The target is the CdiI immunity protein domain-containing protein from Pseudomonas.

Target sequence: MKPKPNMMPLIGLLFVFNIENVCDEKREEVIVSKKINIDSELSELFDVLLKSEFLRYPPGAQDKYIEIINYYLKVGGSFDDLFEGMDTYFDQSIHDQRHFMEVLLSCLKCYQSENAPES

Starting minibinder: KKADFVKEVWLRNENGNELLVKFLLLRNKKTGEPYVRAIAFTEEGRPVAIIDIDKEGNILMEIIPPSSESELSLKVDEKVRDEIIALALEILQ

Modelled complex:
């Protein structure tokens, strides 16, 4: 069996939500305003704070993030190591980390398809 | 709160670009061992490296967020990396 991919790079993808980031009162207000356990509000949060940054990454980096998330969702793996490595502005705890990551994955794939790199 | 802010320092890489480096003191939840997290930011506030350093100077984790080609000169190079490790060890004394 091959070694599983390292999930720790995902800390970089989600760093926009981390309290260790530089201070930005507007960004912080957006984060605390969303009910992260409601799919539509979580998707809106990703659209506002994550989408443009993700699309700025080189295509290979975008694909790598998607590959890591997809792997752990497919094999039934835990995201505990990822979330233990972060301290976020979220007003609520994440009730279901795997579902959070499913919504994230869906959003990332949607962003790629909207902005045509085709393939 | 998991992390205690320690200090921020401007460090200059070999390309002459300044990076703001934020140093935080944390503890491993399982072992209780202290470690330093250093986060390097561009002048615009974009993170370019996240480095966790233990009291022995070992790199526990290093995350390099992707960057555009125009930002490649804004990296944490070997010079800044060595400075970060030295400062982390001072904090952990």
């Amino acid at each position: 069996m091959k070694p599983k991919p390292n999930m720790m790079p995902l800390i970089g993808l989600l760093f926009v939500f981390n309290i260790e980031n530089v201070c930005d009162e507007k960004r912080e207000e957006v984060i605390v305003s969303k009910k992260i356990n409601i799919d539509s509000e979580l998707s809106e949060l990703f659209d506002v704070l994550l989408k443009s940054e993700f699309l700025r990454y080189p295509p290979g980096a975008q694909d790598k993030y998607i590959e890591i998330i997809n792997y752990y969702l497919k094999v039934g793996g835990s995201f505990d190591d990822l979330f233990e490595g972060m301290d976020t502005y979220f007003d609520q705890s994440i009730h279901d980390q795997r579902h959070f990551m499913e919504v994230l994955l869906s959003c990332l794939k949607c962003y790629q398809s909207e902005n045509a790199p085709e393939s | 709160k998991k992390a205690d802010f320690v200090k921020e320092v401007w460090l200059r890489n070999e390309n002459g670009n300044e990076l703001l480096v934020k140093f935080l003191l944390l503890r491993n939840k399982k072992t209780g061992e202290p470690y330093v997290r250093a986060i390097a930011f561009t002048e615009e506030g974009r993170p370019v490296a996240i480095i966790d350093i233990d009291k022995e100077g070992n790199i526990l984790m290093e995350i390099i967020p992707p960057s555009s080609e125009s930002e490649l000169s804004l990296k944490v190079d070997e010079k800044v990396r060595d400075e970060i490790i030295a400062l982390a060890l001072e904090i952990l004394q």

Every structure and outcome here is computed, with each verdict resting on a predicted interface score rather than an experiment.

The first mutant changes G to S at position 45 and I to L at position 63. The glycine grazes target N21 and V22, and the isoleucine lies against target M8. Predicted affinity falls sharply. No reliable pose emerges, so the loss cannot be assigned to either mutation, and the starting sequence remains the working design.

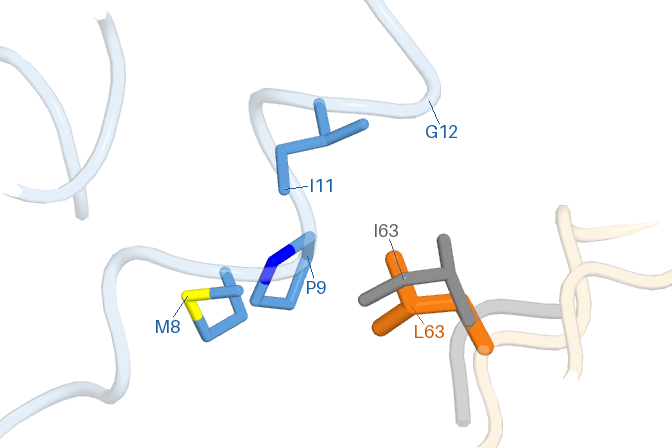
I to L at position 63 near target M8, P9, I11 and G12, with the old side chain gray, the new one orange and target residues blue. Only one of the repeated predictions is pictured each time, with dashes for its possible hydrogen bonds; the discussion ignores those that don't recur across predictions.

Next comes F to Y at position 41, a strand residue resting on target F15, N21 and V22. Computed binding goes down steeply. The tyrosine keeps F15 and V22 and hydrogen-bonds to the target's E20 backbone, but both it and binder K22 lose contact with N21. Accommodating the hydroxyl probably disturbs the fit against this loop.

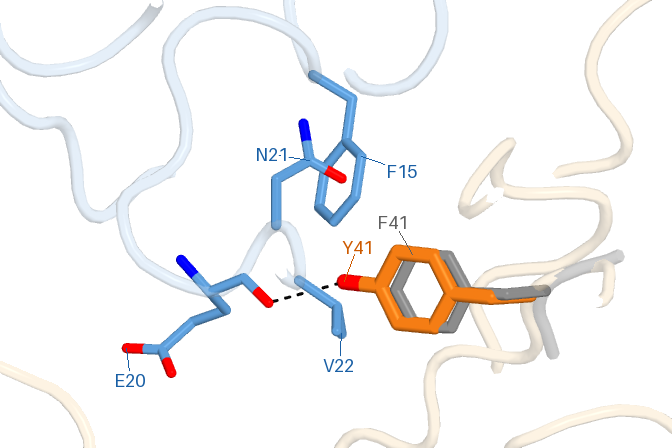
F to Y at position 41, beside target F15, E20, N21 and V22.

I to M at position 39 is paired with P to M at position 47. Both original residues touch target F15, and I39 also meets E20. The mutant is far inferior by the score and has no dependable pose. Flexible methionines may cradle the phenyl ring less well than these compact side chains.

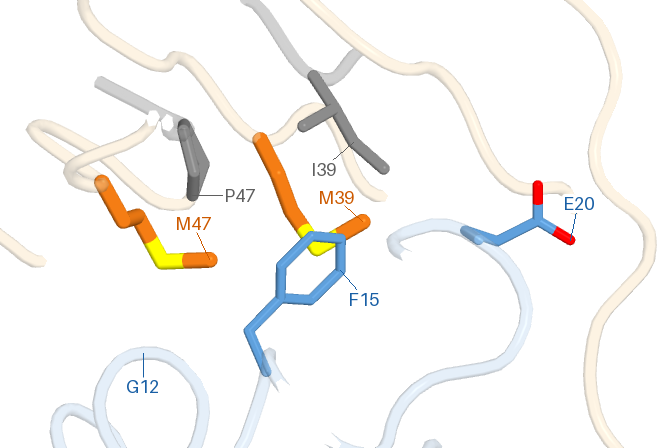
I to M at position 39 and P to M at position 47, with target G12, F15 and E20.

The next mutant has L to Y at position 26 and R to N at position 37. The leucine only brushes target E20, whereas the arginine forms a salt bridge with it and hydrogen-bonds to the target's G85 backbone. Predicted affinity drops heavily, and the binder cannot be placed with confidence. Asparagine lacks arginine's charge and reach, a plausible cause, though the tyrosine may contribute.

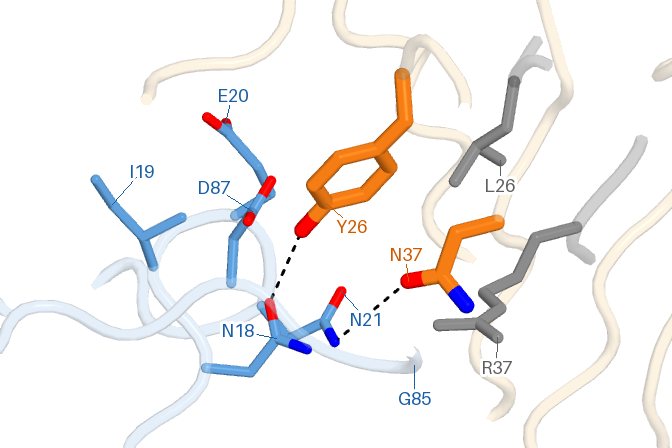
L to Y at position 26 and R to N at position 37, near target I19, E20, G85 and D87.

R to V at position 46 comes with S to E at position 67. R46 makes a salt bridge with target E53 while lying against the like-charged R56, and S67 skims target P58. The pair is expected to hurt badly. The pose is uncertain, but valine cannot pair with E53, which may outweigh any relief from repulsion.

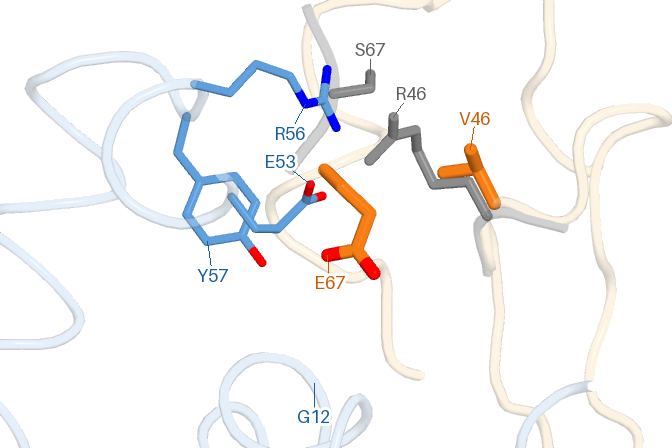
R to V at position 46 and S to E at position 67, overlaid on the earlier pose near target E53, R56 and Y57.

Then come K to E at position 22 and F to M at position 41. The lysine hydrogen-bonds to the backbone of target E20 and N21, next to the phenylalanine's site on F15, N21 and V22. Computed binding goes far down, leaving no trustworthy pose. A new negative charge near E20 and the missing ring are both reasonable suspects.

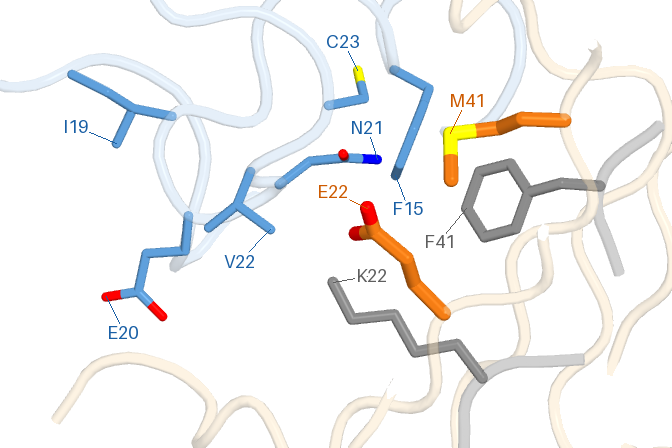
K to E at position 22 and F to M at position 41, around target F15, E20, N21 and V22.

Another mutant combines K to W at position 2 with P to A at position 66. K2 hydrogen-bonds with target E84, M86 and D87, while P66 nestles against target Y57, A61 and Y65. By the score it is much inferior. The model settles on no convincing pose, and either the lost polar contacts or the reduced aromatic packing could be responsible.

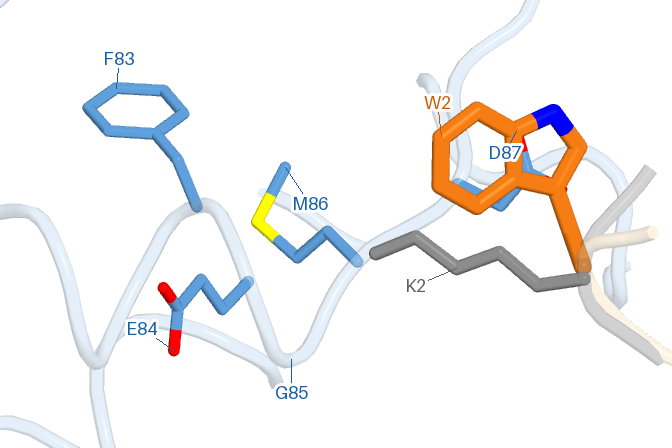
K to W at position 2, overlaid on the earlier pose beside target E84, M86 and D87.

P to S at position 47 alters just the loop proline that leans on target F15. Predicted affinity plunges. Although no credible pose is available to inspect, the proline evidently matters in its own right, probably by stiffening the loop and offering F15 a small nonpolar surface.

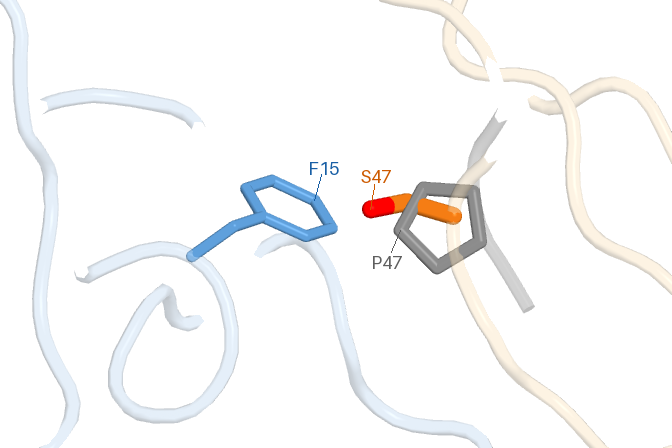
P to S at position 47, next to target F15.

I to A at position 63 and P to W at position 66 change the residues facing target M8 and the Y57, A61 and Y65 patch, respectively. Together they are expected to hurt a great deal. The alanine meets target P9 instead of M8, and the tryptophan only skims target R56, Y57, P58 and A61. One seems too short and the other too bulky to reproduce the old fit.

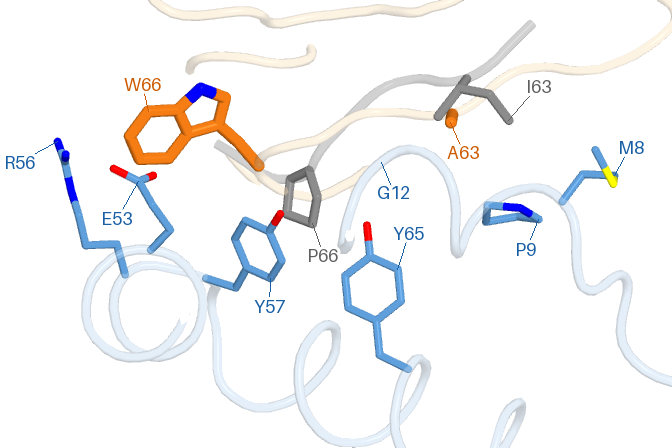
I to A at position 63 and P to W at position 66, with target M8, P9, Y57 and Y65.

S to L at position 67 replaces the loop serine in glancing contact with target P58. Computed binding goes up, and this becomes the working design. The leucine makes no more of P58, and binder M61 slips off target M8, so the contacts do not explain the gain.

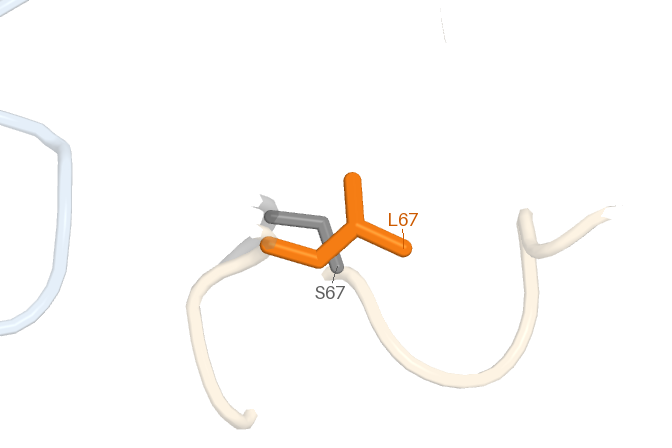
S to L at position 67, with no target residue near enough to be drawn.

On that background come P to F at position 65 and S to Q at position 68. The proline hardly reaches target Y65, and the serine just brushes target R56 and P58. The mutant is superior by the score, and both mutations are kept. Binder F65 now lies on target G12 and F15, Q68 hydrogen-bonds to the target's R56 backbone, and binder M61 regains M8. Glycine leaves room on a helix that a ring can cover, and glutamine reaches farther than serine, so either could supply the gain.

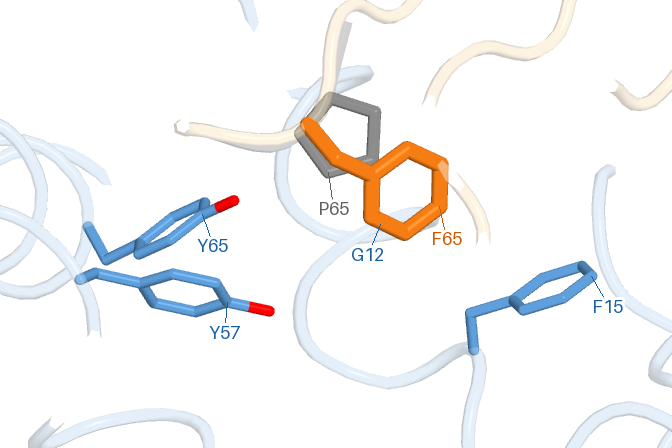
P to F at position 65, among target G12, F15, Y57 and Y65.

K to F at position 1 changes the terminal lysine, which rests against target E84. Predicted affinity falls. The phenylalanine finds no lasting contact, perhaps because this acidic edge suits a flexible positive side chain better than a ring.

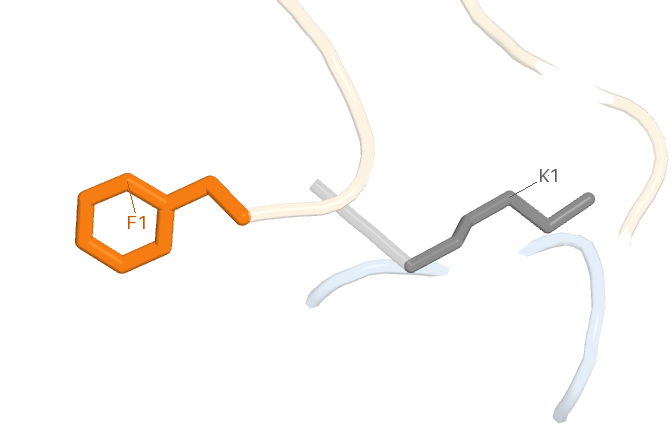
K to F at position 1, with the old binder overlaid on the new pose and no target residue in drawing range.

L to F at position 26 accompanies M to F at position 61. The leucine is at the fringe of target E20, and the methionine covers target M8 and I11. Computed binding goes down. The rings add no partners, while binder R37 loses its bond to target G85 and binder I63 leaves I11. The extra bulk may be nudging neighbors out of place.

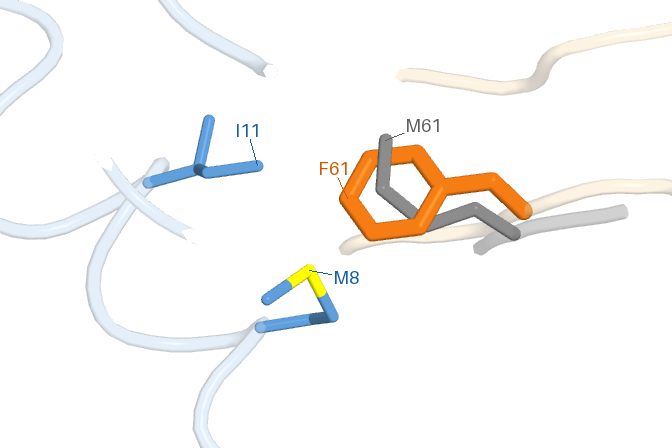
M to F at position 61, against target M8 and I11.

R to V at position 37 changes only the arginine linking target E20 and the G85 backbone. This mutant is far inferior by the score. The valine holds no steady target contact, and the binder adopts a different pose. Like the earlier asparagine, it is short and uncharged, which suggests that arginine helps fix the binder's orientation.

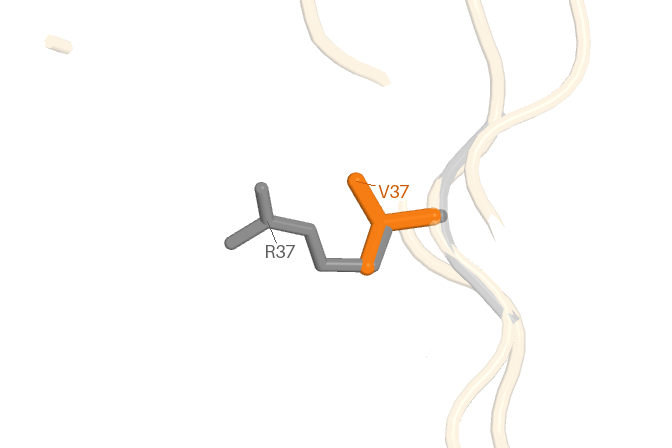
R to V at position 37, with the old binder overlaid on the new pose and no target residue close enough to show.

P to Y at position 47 returns to the proline on target F15. The mutation is expected to hurt severely. Tyrosine still touches F15, but the pose shifts: binder L24 moves from target E20 to N21, and binder K22 and R37 lose their bonds to E20. With serine also faring poorly, the position seems to need proline's particular shape.

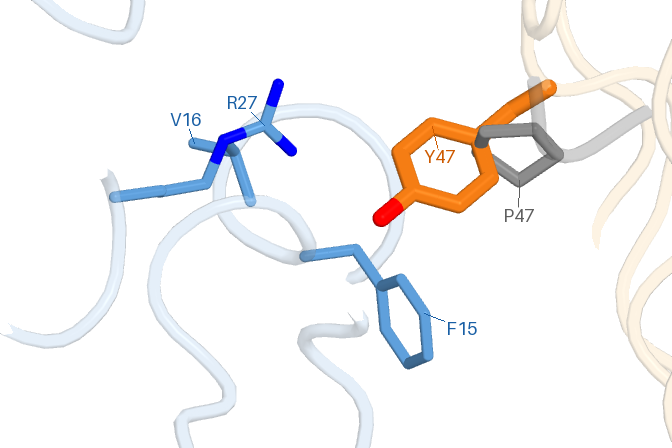
P to Y at position 47, near target F15, V16 and R27.

Next are L to R at position 24 and I to V at position 63. The leucine lies against target E20, and the isoleucine against target M8 and I11. Predicted affinity rises, and both mutations join the working design. R24 stays on E20 and forms salt bridges with it and target D87, while V63 retains only M8. Binder K1 picks up target I19, E28 and T88, though binder K22 releases the E20 backbone. Charge complementarity is the likeliest explanation, but the arginine is not tested alone.

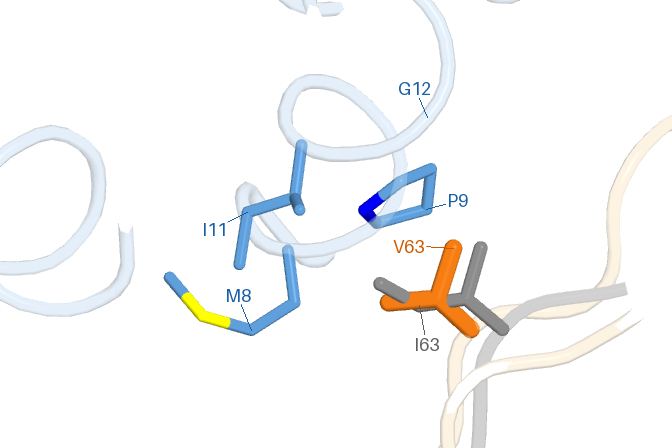
I to V at position 63, beside target M8, P9, I11 and G12.

P to Q at position 66 is combined with E to F at position 71. The proline sits on target Y57, A61 and Y65, and the glutamate forms a salt bridge with target R56. The result is inferior by the score. Q66 keeps the proline's partners, but F71 makes no stable contact, and binder R46 and Q68 also part from R56. The loss of that network probably matters, although the glutamine may share the blame.

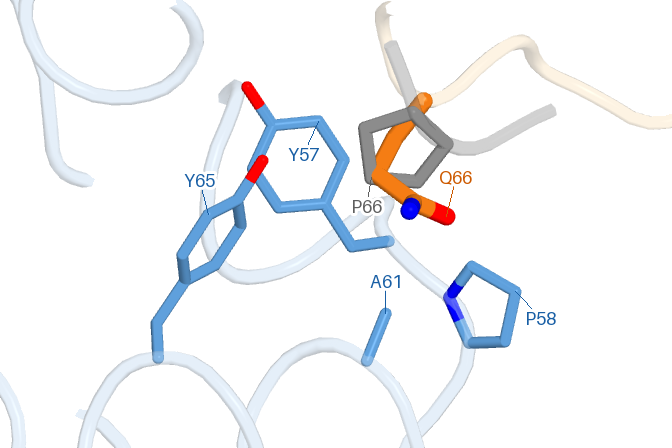
P to Q at position 66, with target Y57, P58, A61 and Y65.

M to T at position 61 shortens the side chain spanning target M8 and I11. Computed binding is essentially unchanged, and the methionine stays. Threonine keeps M8 while binder V63 takes over I11, so the neighbors apparently can compensate for each other.

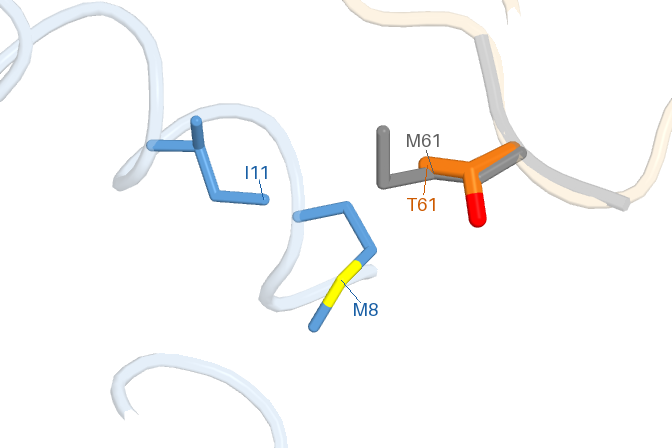
M to T at position 61, next to target M8 and I11.

The best design overall carries R24, V63, F65, L67 and Q68. It is far superior to the start by the score, and its interface is predicted with confidence.

Final sequence: KKADFVKEVWLRNENGNELLVKFRLLRNKKTGEPYVRAIAFTEEGRPVAIIDIDKEGNILMEVIFPLQESELSLKVDEKVRDEIIALALEILQ

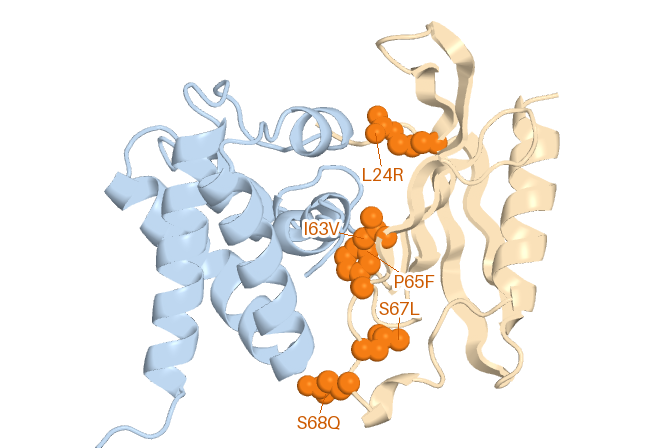
The whole final complex, with the target pale blue, the binder pale orange and the side chains that differ from the start as orange spheres.

The predictions favor a close nonpolar fit around target F15, built from binder I39, F41, P47, I50 and F65. Positions 41 and 47 are demanding: even an added hydroxyl at 41 is costly, and no tested replacement matches proline at 47. Beside this core, target E20 and D87 favor long, positive side chains, with R37 the best-supported anchor and R24 a likely reinforcement. Lysine is also preferred to phenylalanine at binder position 1.

On the other flank, the models favor binder R46 against target E53, binder E71 and Q68 around target R56, and binder P66 against the target's tyrosines, though these are only changed in pairs. Leucine at 67 is favored for reasons that remain unclear. Target M8 and I11 accept modest side chains at binder positions 61 and 63. The predictions argue against removing salt bridges, disturbing the existing fit around F15, and adding aromatic bulk where it has no new surface to cover.